# A minibinder for a Bellilinea flavodoxin-like protein

The target was a flavodoxin-like domain-containing protein from Bellilinea.

Target sequence: MVETSNWIPKDAILVTYATRSGSTAEVAEVIAYEIGQFCGRVDVAPVQRVRDLRPYWAVVLGSPVRHARWLPEAIAFLSAQRATLRLRLMGVFQLCGSLCQDTPQNREAARQAYEEIRRTFPEFRPLEVGMFAGRVSEEMLQHAVHGGQTALKPGDWRDWEAIREWGQKMGKILFGMCQPSLPVRLPPEKL

Starting binder: MPKPIRYSDMTPEQQREFDSMYLRVLALAGQKGDAEDAGDKAEAQRVQDRIDALNAEVQEWYRRQ

Folding the sequences together gives this model.
Amino acid sequence: MVETSNWIPKDAILVTYATRSGSTAEVAEVIAYEIGQFCGRVDVAPVQRVRDLRPYWAVVLGSPVRHARWLPEAIAFLSAQRATLRLRLMGVFQLCGSLCQDTPQNREAARQAYEEIRRTFPEFRPLEVGMFAGRVSEEMLQHAVHGGQTALKPGDWRDWEAIREWGQKMGKILFGMCQPSLPVRLPPEKL
Amino acid sequence: MPKPIRYSDMTPEQQREFDSMYLRVLALAGQKGDAEDAGDKAEAQRVQDRIDALNAEVQEWYRRQ
């Protein structure tokens, strides 16, 4: 069945997130800044404050990974906005504390968290998926002590260069589908 | 570079043209995801090349408005 296209893209991009310690929110702010260098208006809000997606023609969603899963409020957001999001250009990113050690095993574990989202919401096809190390707190370690799991080390393992580069990549892709309202980056020879 | 026109300032014909390109990108995002799920790296790259080409088409379309 073909739906009519009276559904019209709007003026803004939304970067939204779930977070516990604030580390994902900080990443979302940086990603939004980088997208904004190409695409004009970018709003940033936690998923709990987003009621209406009609203003947004593209949505970037971020969540930390806890116990191999995205946070429940990120899942709830996808479920509640399912009908609208299938008609939006999307990017997603996740922060996974286990990527503080960049091993094939830890990369696969991080990928499996996203694969669960893919299984649950097969209709969502993000233009890009970002997978980054996160910030590891002492509180997170308390829950790992009895499990005998891979040793996590407290610290801020976020790779800000990779995060900024991913935000720039998203901005360039979204600029091509364009919601223009600000000057684009000049060609390198004019800088 | 000239600033592109805002969607709300477009004529109905311009909006229809933009919407057509937007829906094509959305469909290509789905095809890329399908190729990635199948482990078909060559197809995923081919679809990415089509996305890049369509992005360039959108940019050129803006210049002509």
């Amino acid at each position: 069945m073909v739906e009519t296209s009276n559904w019209i893209p709007k003026d803004a991009i939304l970067v939204t997130y779930a977070t516990r310690s604030g580390s994902t929110a900080e990443v979302a702010e940086v990603i939004a800044y980088e997208i904004g260098q190409f695409c004009g208006r970018v709003d940033v809000a936690p998923v709990q404050r987003v009621r209406d997606l009609r203003p947004y023609w593209a949505v970037v969603l971020g969540s930390p990974v806890r116990h191999a899963r995205w946070l429940p409020e990120a899942i709830a957001f996808l479920s509640a906005q399912r009908a609208t999001l299938r008609l939006r250009l999307m990017g997603v990113f996740q922060l996974c504390g286990s990527l503080c050690q960049d091993t094939p095993q830890n990369r696969e574990a991080a990928r499996q968290a996203y694969e669960e989202i893919r299984r649950t919401f097969p209709e969502f096809r993000p233009l890009e998926v970002g997978m980054f190390a996160g910030r590891v707190s002492e509180e997170m370690l308390q829950h790992a002590v009895h499990g005998g799991q891979t040793a996590l080390k407290p610290g801020d393992w976020r790779d800000w260069e990779a995060i900024r580069e991913w935000g720039q990549k998203m901005g360039k892709i979204l600029f091509g589908m364009c919601q223009p309202s600000l000057p684009v980056r000049l060609p390198p020879e004019k800088l | 570079m000239p600033k592109p026109i805002r969607y709300s300032d477009m004529t109905p014909e311009q909006q229809r043209e933009f919407d057509s390109m937007y829906l094509r990108v959305l469909a290509l995002a789905g095809q890329k995801g399908d190729a990635e799920d199948a482990g078909d790296k060559a197809e995923a790259q081919r679809v990415q090349d089509r996305i890049d080409a369509l992005n360039a088409e959108v940019q050129e379309w803006y210049r002509r408005q």

Nothing was tested at the bench, so every structure and every effect on binding described here is a computed prediction.

## The opening loop and the two helices

Candidate 1 made the changes P4V, F18V, L26K and D37P, and predicted affinity fell sharply against its parent, the best design so far. In that starting design, F18 lay against target M177, L26 against target L87 and L89, and D37 formed salt bridges with target R118 and R125. No reliable complex emerged for the candidate. A charge among leucines and a proline within a helix were both plausible causes.

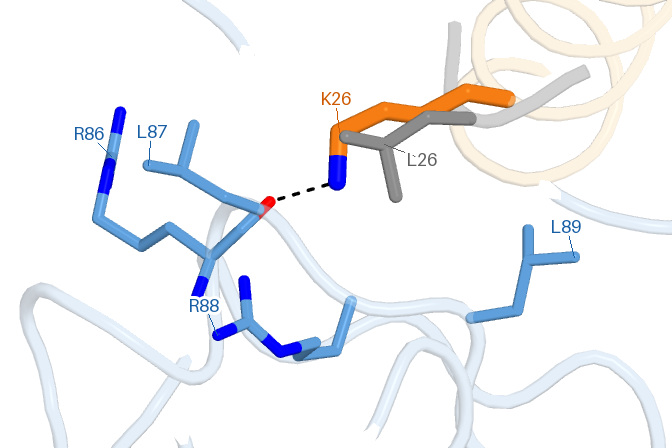
L26K beside target L87 and L89, with the old side chain gray, the new one orange and target residues blue. Only one of the repeated predictions is pictured each time, with dashes for its possible hydrogen bonds; a bond that most other predictions lack is treated as absent in the text.

Candidate 2, with R6M, Y7F, V58Q and Y62N, was predicted to impair binding. V58 had touched target G176 and M177, whereas the polar Q58 kept only G176. N62 still reached target P180 and hydrogen-bonded to the G176 backbone. The binder shifted and its D19 paired with target K10, but the new polar contacts apparently did not make up for what was disturbed.

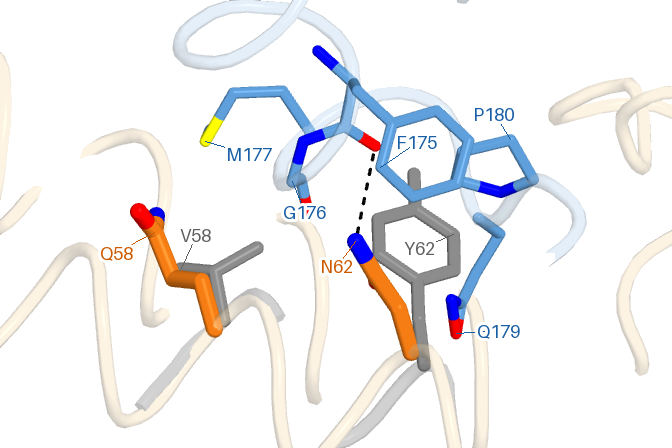
Y62N and V58Q near target G176, M177 and P180, with the old binder laid onto the new pose.

Y7W alone, in candidate 3, left predicted affinity about the same. The tyrosine had rested on target I8 and P9; the tryptophan met target K10 and made a backbone hydrogen bond to D11. This loop position seemed to trade one set of contacts for a comparable one, and the parent was retained.

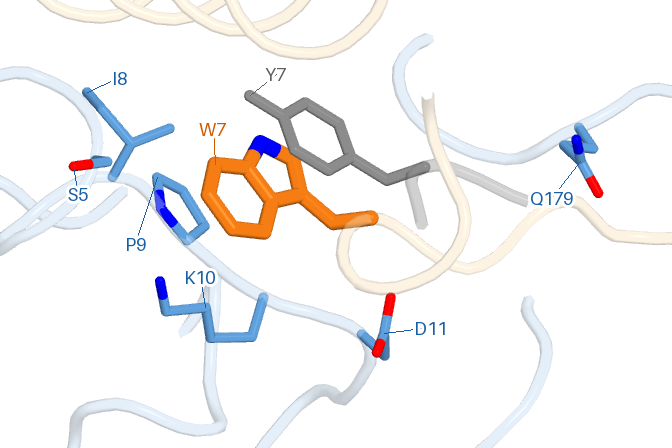
Y7W beside target I8, P9, K10 and D11.

Candidate 4 combined Y22F, Q48K, N55R and V58K, which together were predicted to be harmful. The parent's Y22 hydrogen-bonded to the backbone of target W57 and L89, while its N55 and V58 sat against target G176 and M177. The candidate could not be placed with confidence, but long, positive side chains may have suited that uncharged patch poorly.

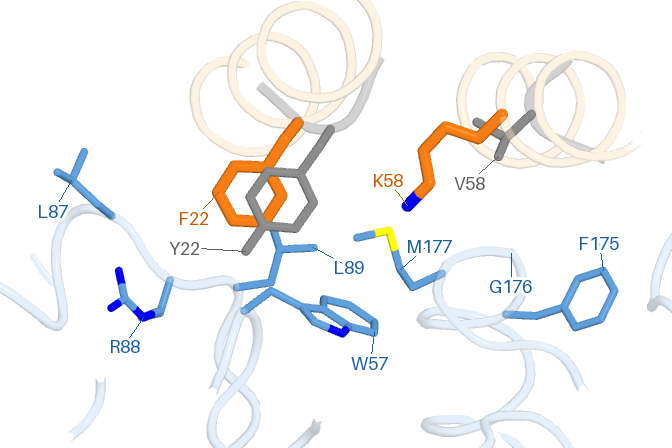
Y22F and V58K with target W57, L89, G176 and M177.

With K3E, A29T, Q59K and Y62F in candidate 5, predicted affinity fell steeply. A29 had contacted target L127, Q59 had met target F175 and G176, and Y62 had leaned on target P180. Threonine is bulkier than alanine and less suited to a helix, but without a dependable structure no single change could be blamed.

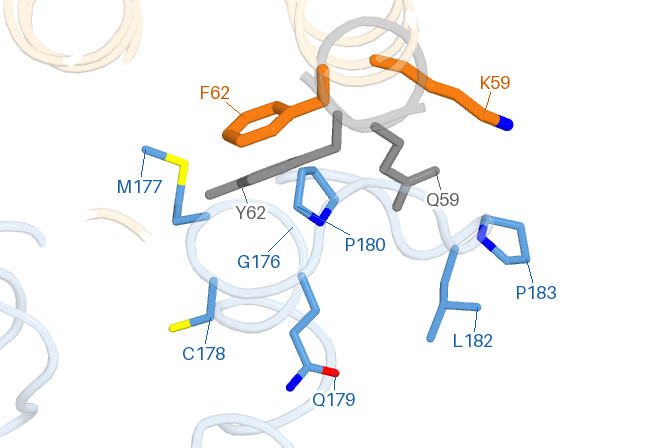
Y62F and Q59K near target G176, C178 and P180.

## Helix 1 and the patch around target L89

Candidate 6 carried P4V, V25G, L26V and V58A and was predicted to impair binding. In the parent, V25 and L26 both covered target L89, and V58 covered target G176 and M177. The new arrangement was uncertain, though shrinking all three side chains probably left less nonpolar surface to bury.

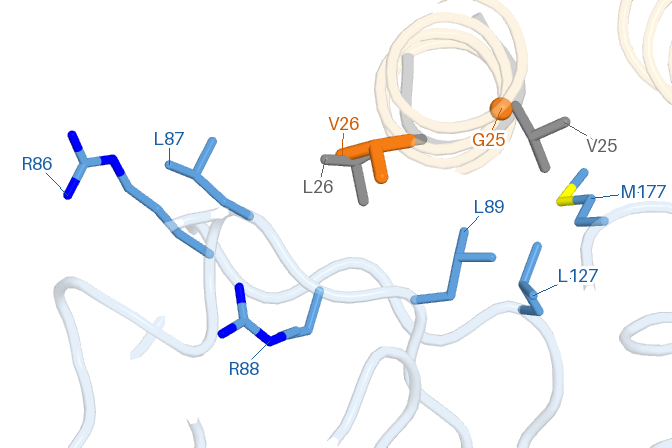
L26V and V25G facing target L87, L89 and L127.

Candidate 7 made the single change V25L, and predicted affinity rose. Valine had reached only target L89, whereas leucine also touched L127 and M177. Its extra carbon seemed to let it span nonpolar residues from separate stretches of the target chain, and leucine generally favors a helix more than valine does. This candidate became the parent.

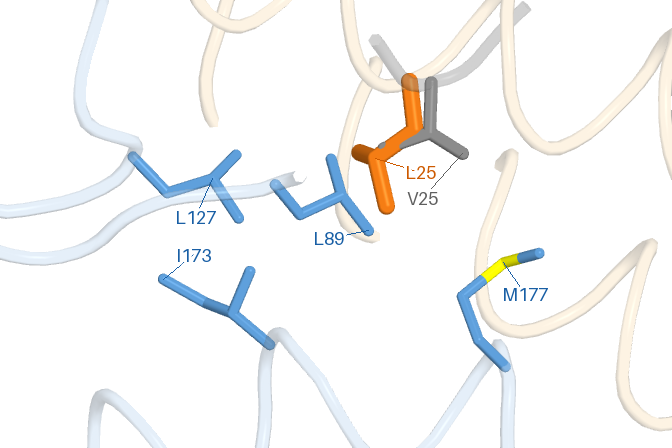
V25L among target L89, L127, I173 and M177.

I5E, F18E, Y22F and Q59N, in candidate 8, were predicted to be very harmful. The parent's F18 and Y22 both rested on target M177, and its Q59 hydrogen-bonded to the backbone of target F175, G176 and C178. No trustworthy pose resulted. Glutamate may have been a poor partner for the methionine, and asparagine may have been too short to keep the glutamine's bonds.

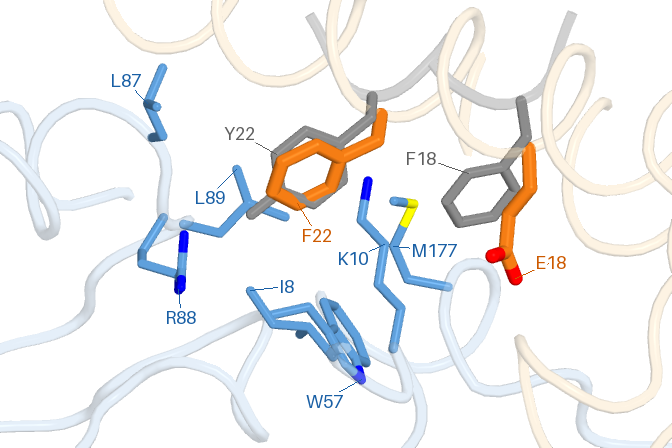
Y22F and F18E near target W57, L89 and M177.

Candidate 9 introduced I5E, L25I, D34Q and N55Y, and predicted affinity fell a long way. D34 had formed a salt bridge with target R125, which neutral glutamine cannot do, and N55 had bonded to the backbone of target I173. Isoleucine, branched closer to the backbone, might also have fitted differently from L25. The complex was too uncertain to separate these possibilities.

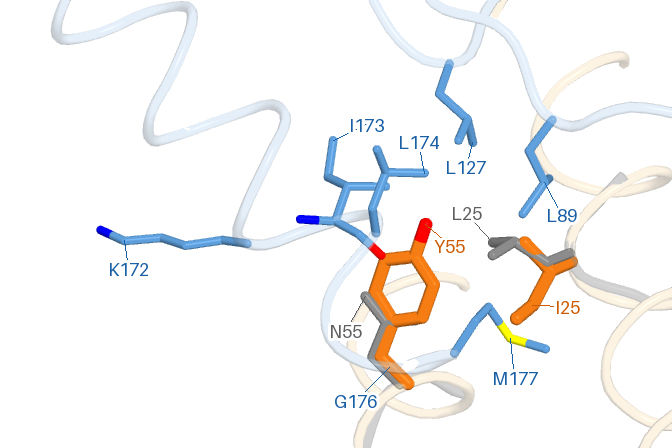
N55Y and L25I near target L89, I173 and M177, with the candidate laid onto the parent's pose.

## Around target R125 and the M177–P180 stretch

In candidate 10, G30T was predicted to impair binding. The glycine's backbone had hydrogen-bonded to target R125; threonine simply lay against that arginine. Although binder D19 gained a contact with target I8, the result suggested that a branched side chain at position 30 obstructed a useful close approach.

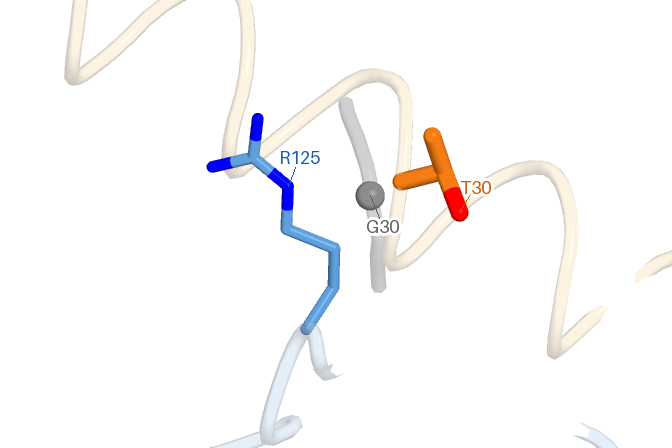
G30T next to target R125.

Candidate 11 brought K3R, Y7K, R16M and D37S, and predicted affinity fell. K7 gained a hydrogen bond to the backbone of target M177, but S37 offered target R118 only a hydrogen bond in place of a salt bridge. Binder R6 also lost its salt bridge to target D11, so weaker charge pairing was a possible cause.

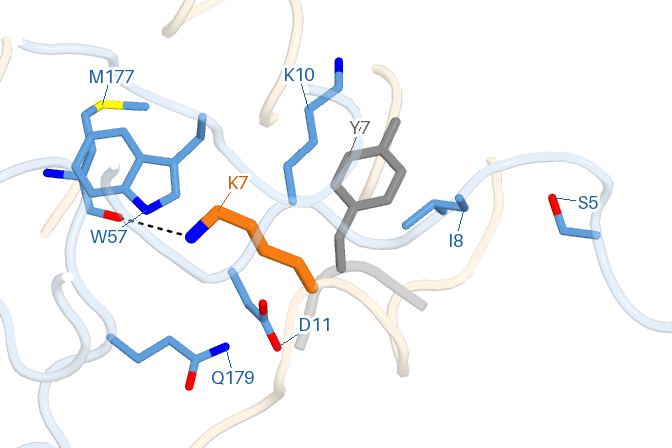
Y7K near target K10, D11 and M177.

R16E, M21Y, L25V and V58K in candidate 12 were predicted to impair binding severely. R16 and M21 had made no consistent contact, whereas L25 and V58 both touched target M177. No convincing complex was obtained. Undoing V25L and again putting a charge at position 58 were the likelier culprits.

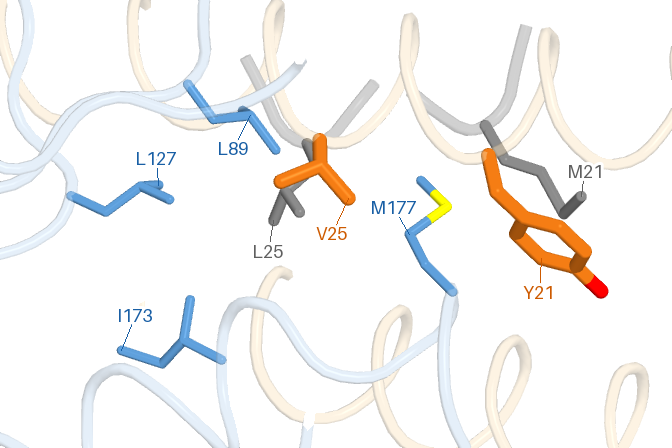
L25V and M21Y beside target L89, L127 and M177.

Candidate 13 paired F18H with Y62L, and predicted affinity fell sharply. H18 kept the contact with target M177 and added a hydrogen bond to its backbone. Y62 had bonded to that backbone and lain along target C178, Q179 and P180, but leucine reached only G176. The binder shifted, losing salt bridges to target D11 and E128, so the cost may have spread well beyond the changed positions.

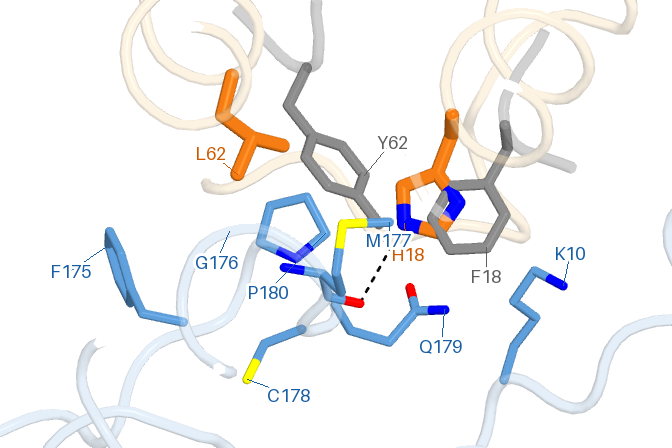
Y62L and F18H around target G176, M177 and P180.

Candidate 14 paired G33Y with Y62R, and predicted affinity rose greatly. G33 had lacked a steady partner in the parent, whereas Y33 hydrogen-bonded to target Y114 and rested against R125 and P126. R62 gave up the old ring's packing but bonded to the backbone of target C178, and binder N55 gained a bond to that of G176. Filling unused space beside helix 1 was an attractive explanation, although neither change was tested alone. Both were carried into the new parent.

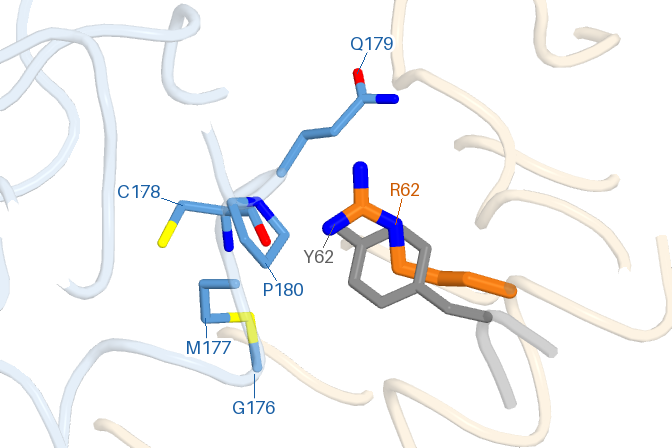
Y62R beside target M177, C178, Q179 and P180.

S20G and Y33H, in candidate 15, were predicted to be harmless but brought no clear gain, so the parent stayed. Position 20 had no lasting contact either way. H33 preserved the tyrosine's contacts with target Y114, R125 and P126 and also touched R118, suggesting that either polar ring could serve.

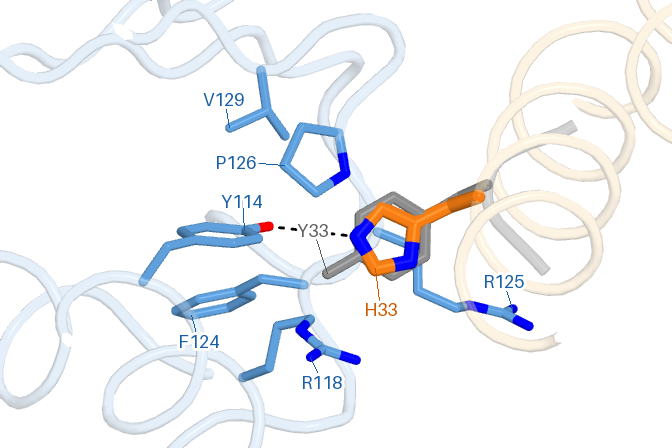
Y33H among target Y114, R118, R125 and P126.

Candidate 16 combined P4R, M21F, Y22F and E36K and was predicted to improve binding. P4 had only grazed the target, but R4 bonded to the backbone of target F175 and C178. F21 settled against target M177, which methionine had merely brushed. F22 lost the hydroxyl's hydrogen bonds, kept its packing with target W57, L89 and M177, and added L87 and R88. K36 formed a new salt bridge with target E128, though near the like charge of K169. These gains seemed to outweigh contacts lost by binder L25 and Q59, and all four changes were kept.

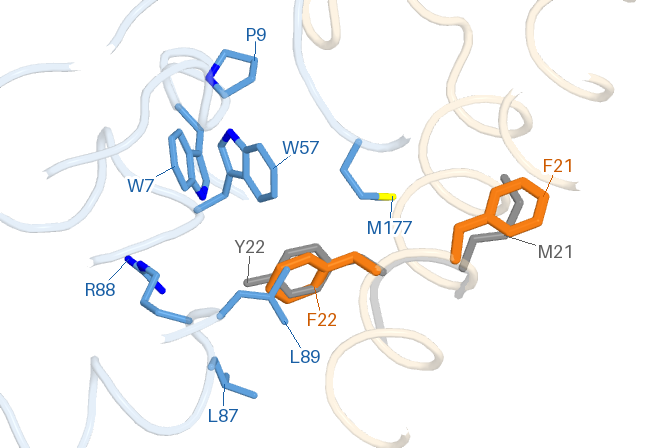
Y22F and M21F against target W57, L87, L89 and M177.

## The interface as a whole

Candidate 16 was the best design overall, with predicted affinity far above the start and a confidently modelled interface. It carried P4R, M21F, Y22F, V25L, G33Y, E36K and Y62R.

Final binder: MPKRIRYSDMTPEQQREFDSFFLRLLALAGQKYDAKDAGDKAEAQRVQDRIDALNAEVQEWRRRQ

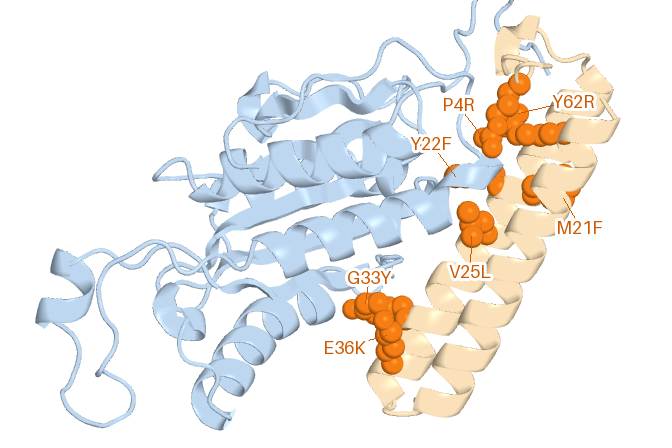
The final complex, with the target pale blue, the binder pale orange and side chains that differ from the start as orange spheres.

The predictions favored a nonpolar face on helix 1, with binder F18, F21, F22, L25, L26 and A29 covering target W57, L87, L89, L127 and M177. Leucine over valine at position 25 was the only gain isolated to one change. Position 22 accepted an aromatic ring without a hydroxyl, at least in the final combination.

Around that face, they favored a hydrogen-bonding ring at binder position 33 and complementary charges: D34 and D37 toward target R125 and R118, and K32 and K36 toward target E128. Binder R4, N55 and R62 supplied hydrogen bonds to the target backbone between I173 and C178.

They disfavored threonine in place of binder G30. On the weaker evidence of combined changes, they also argued against shrinking the nonpolar side chains, placing charges at binder positions 18, 26 or 58, and removing the aspartates that faced the target's arginines.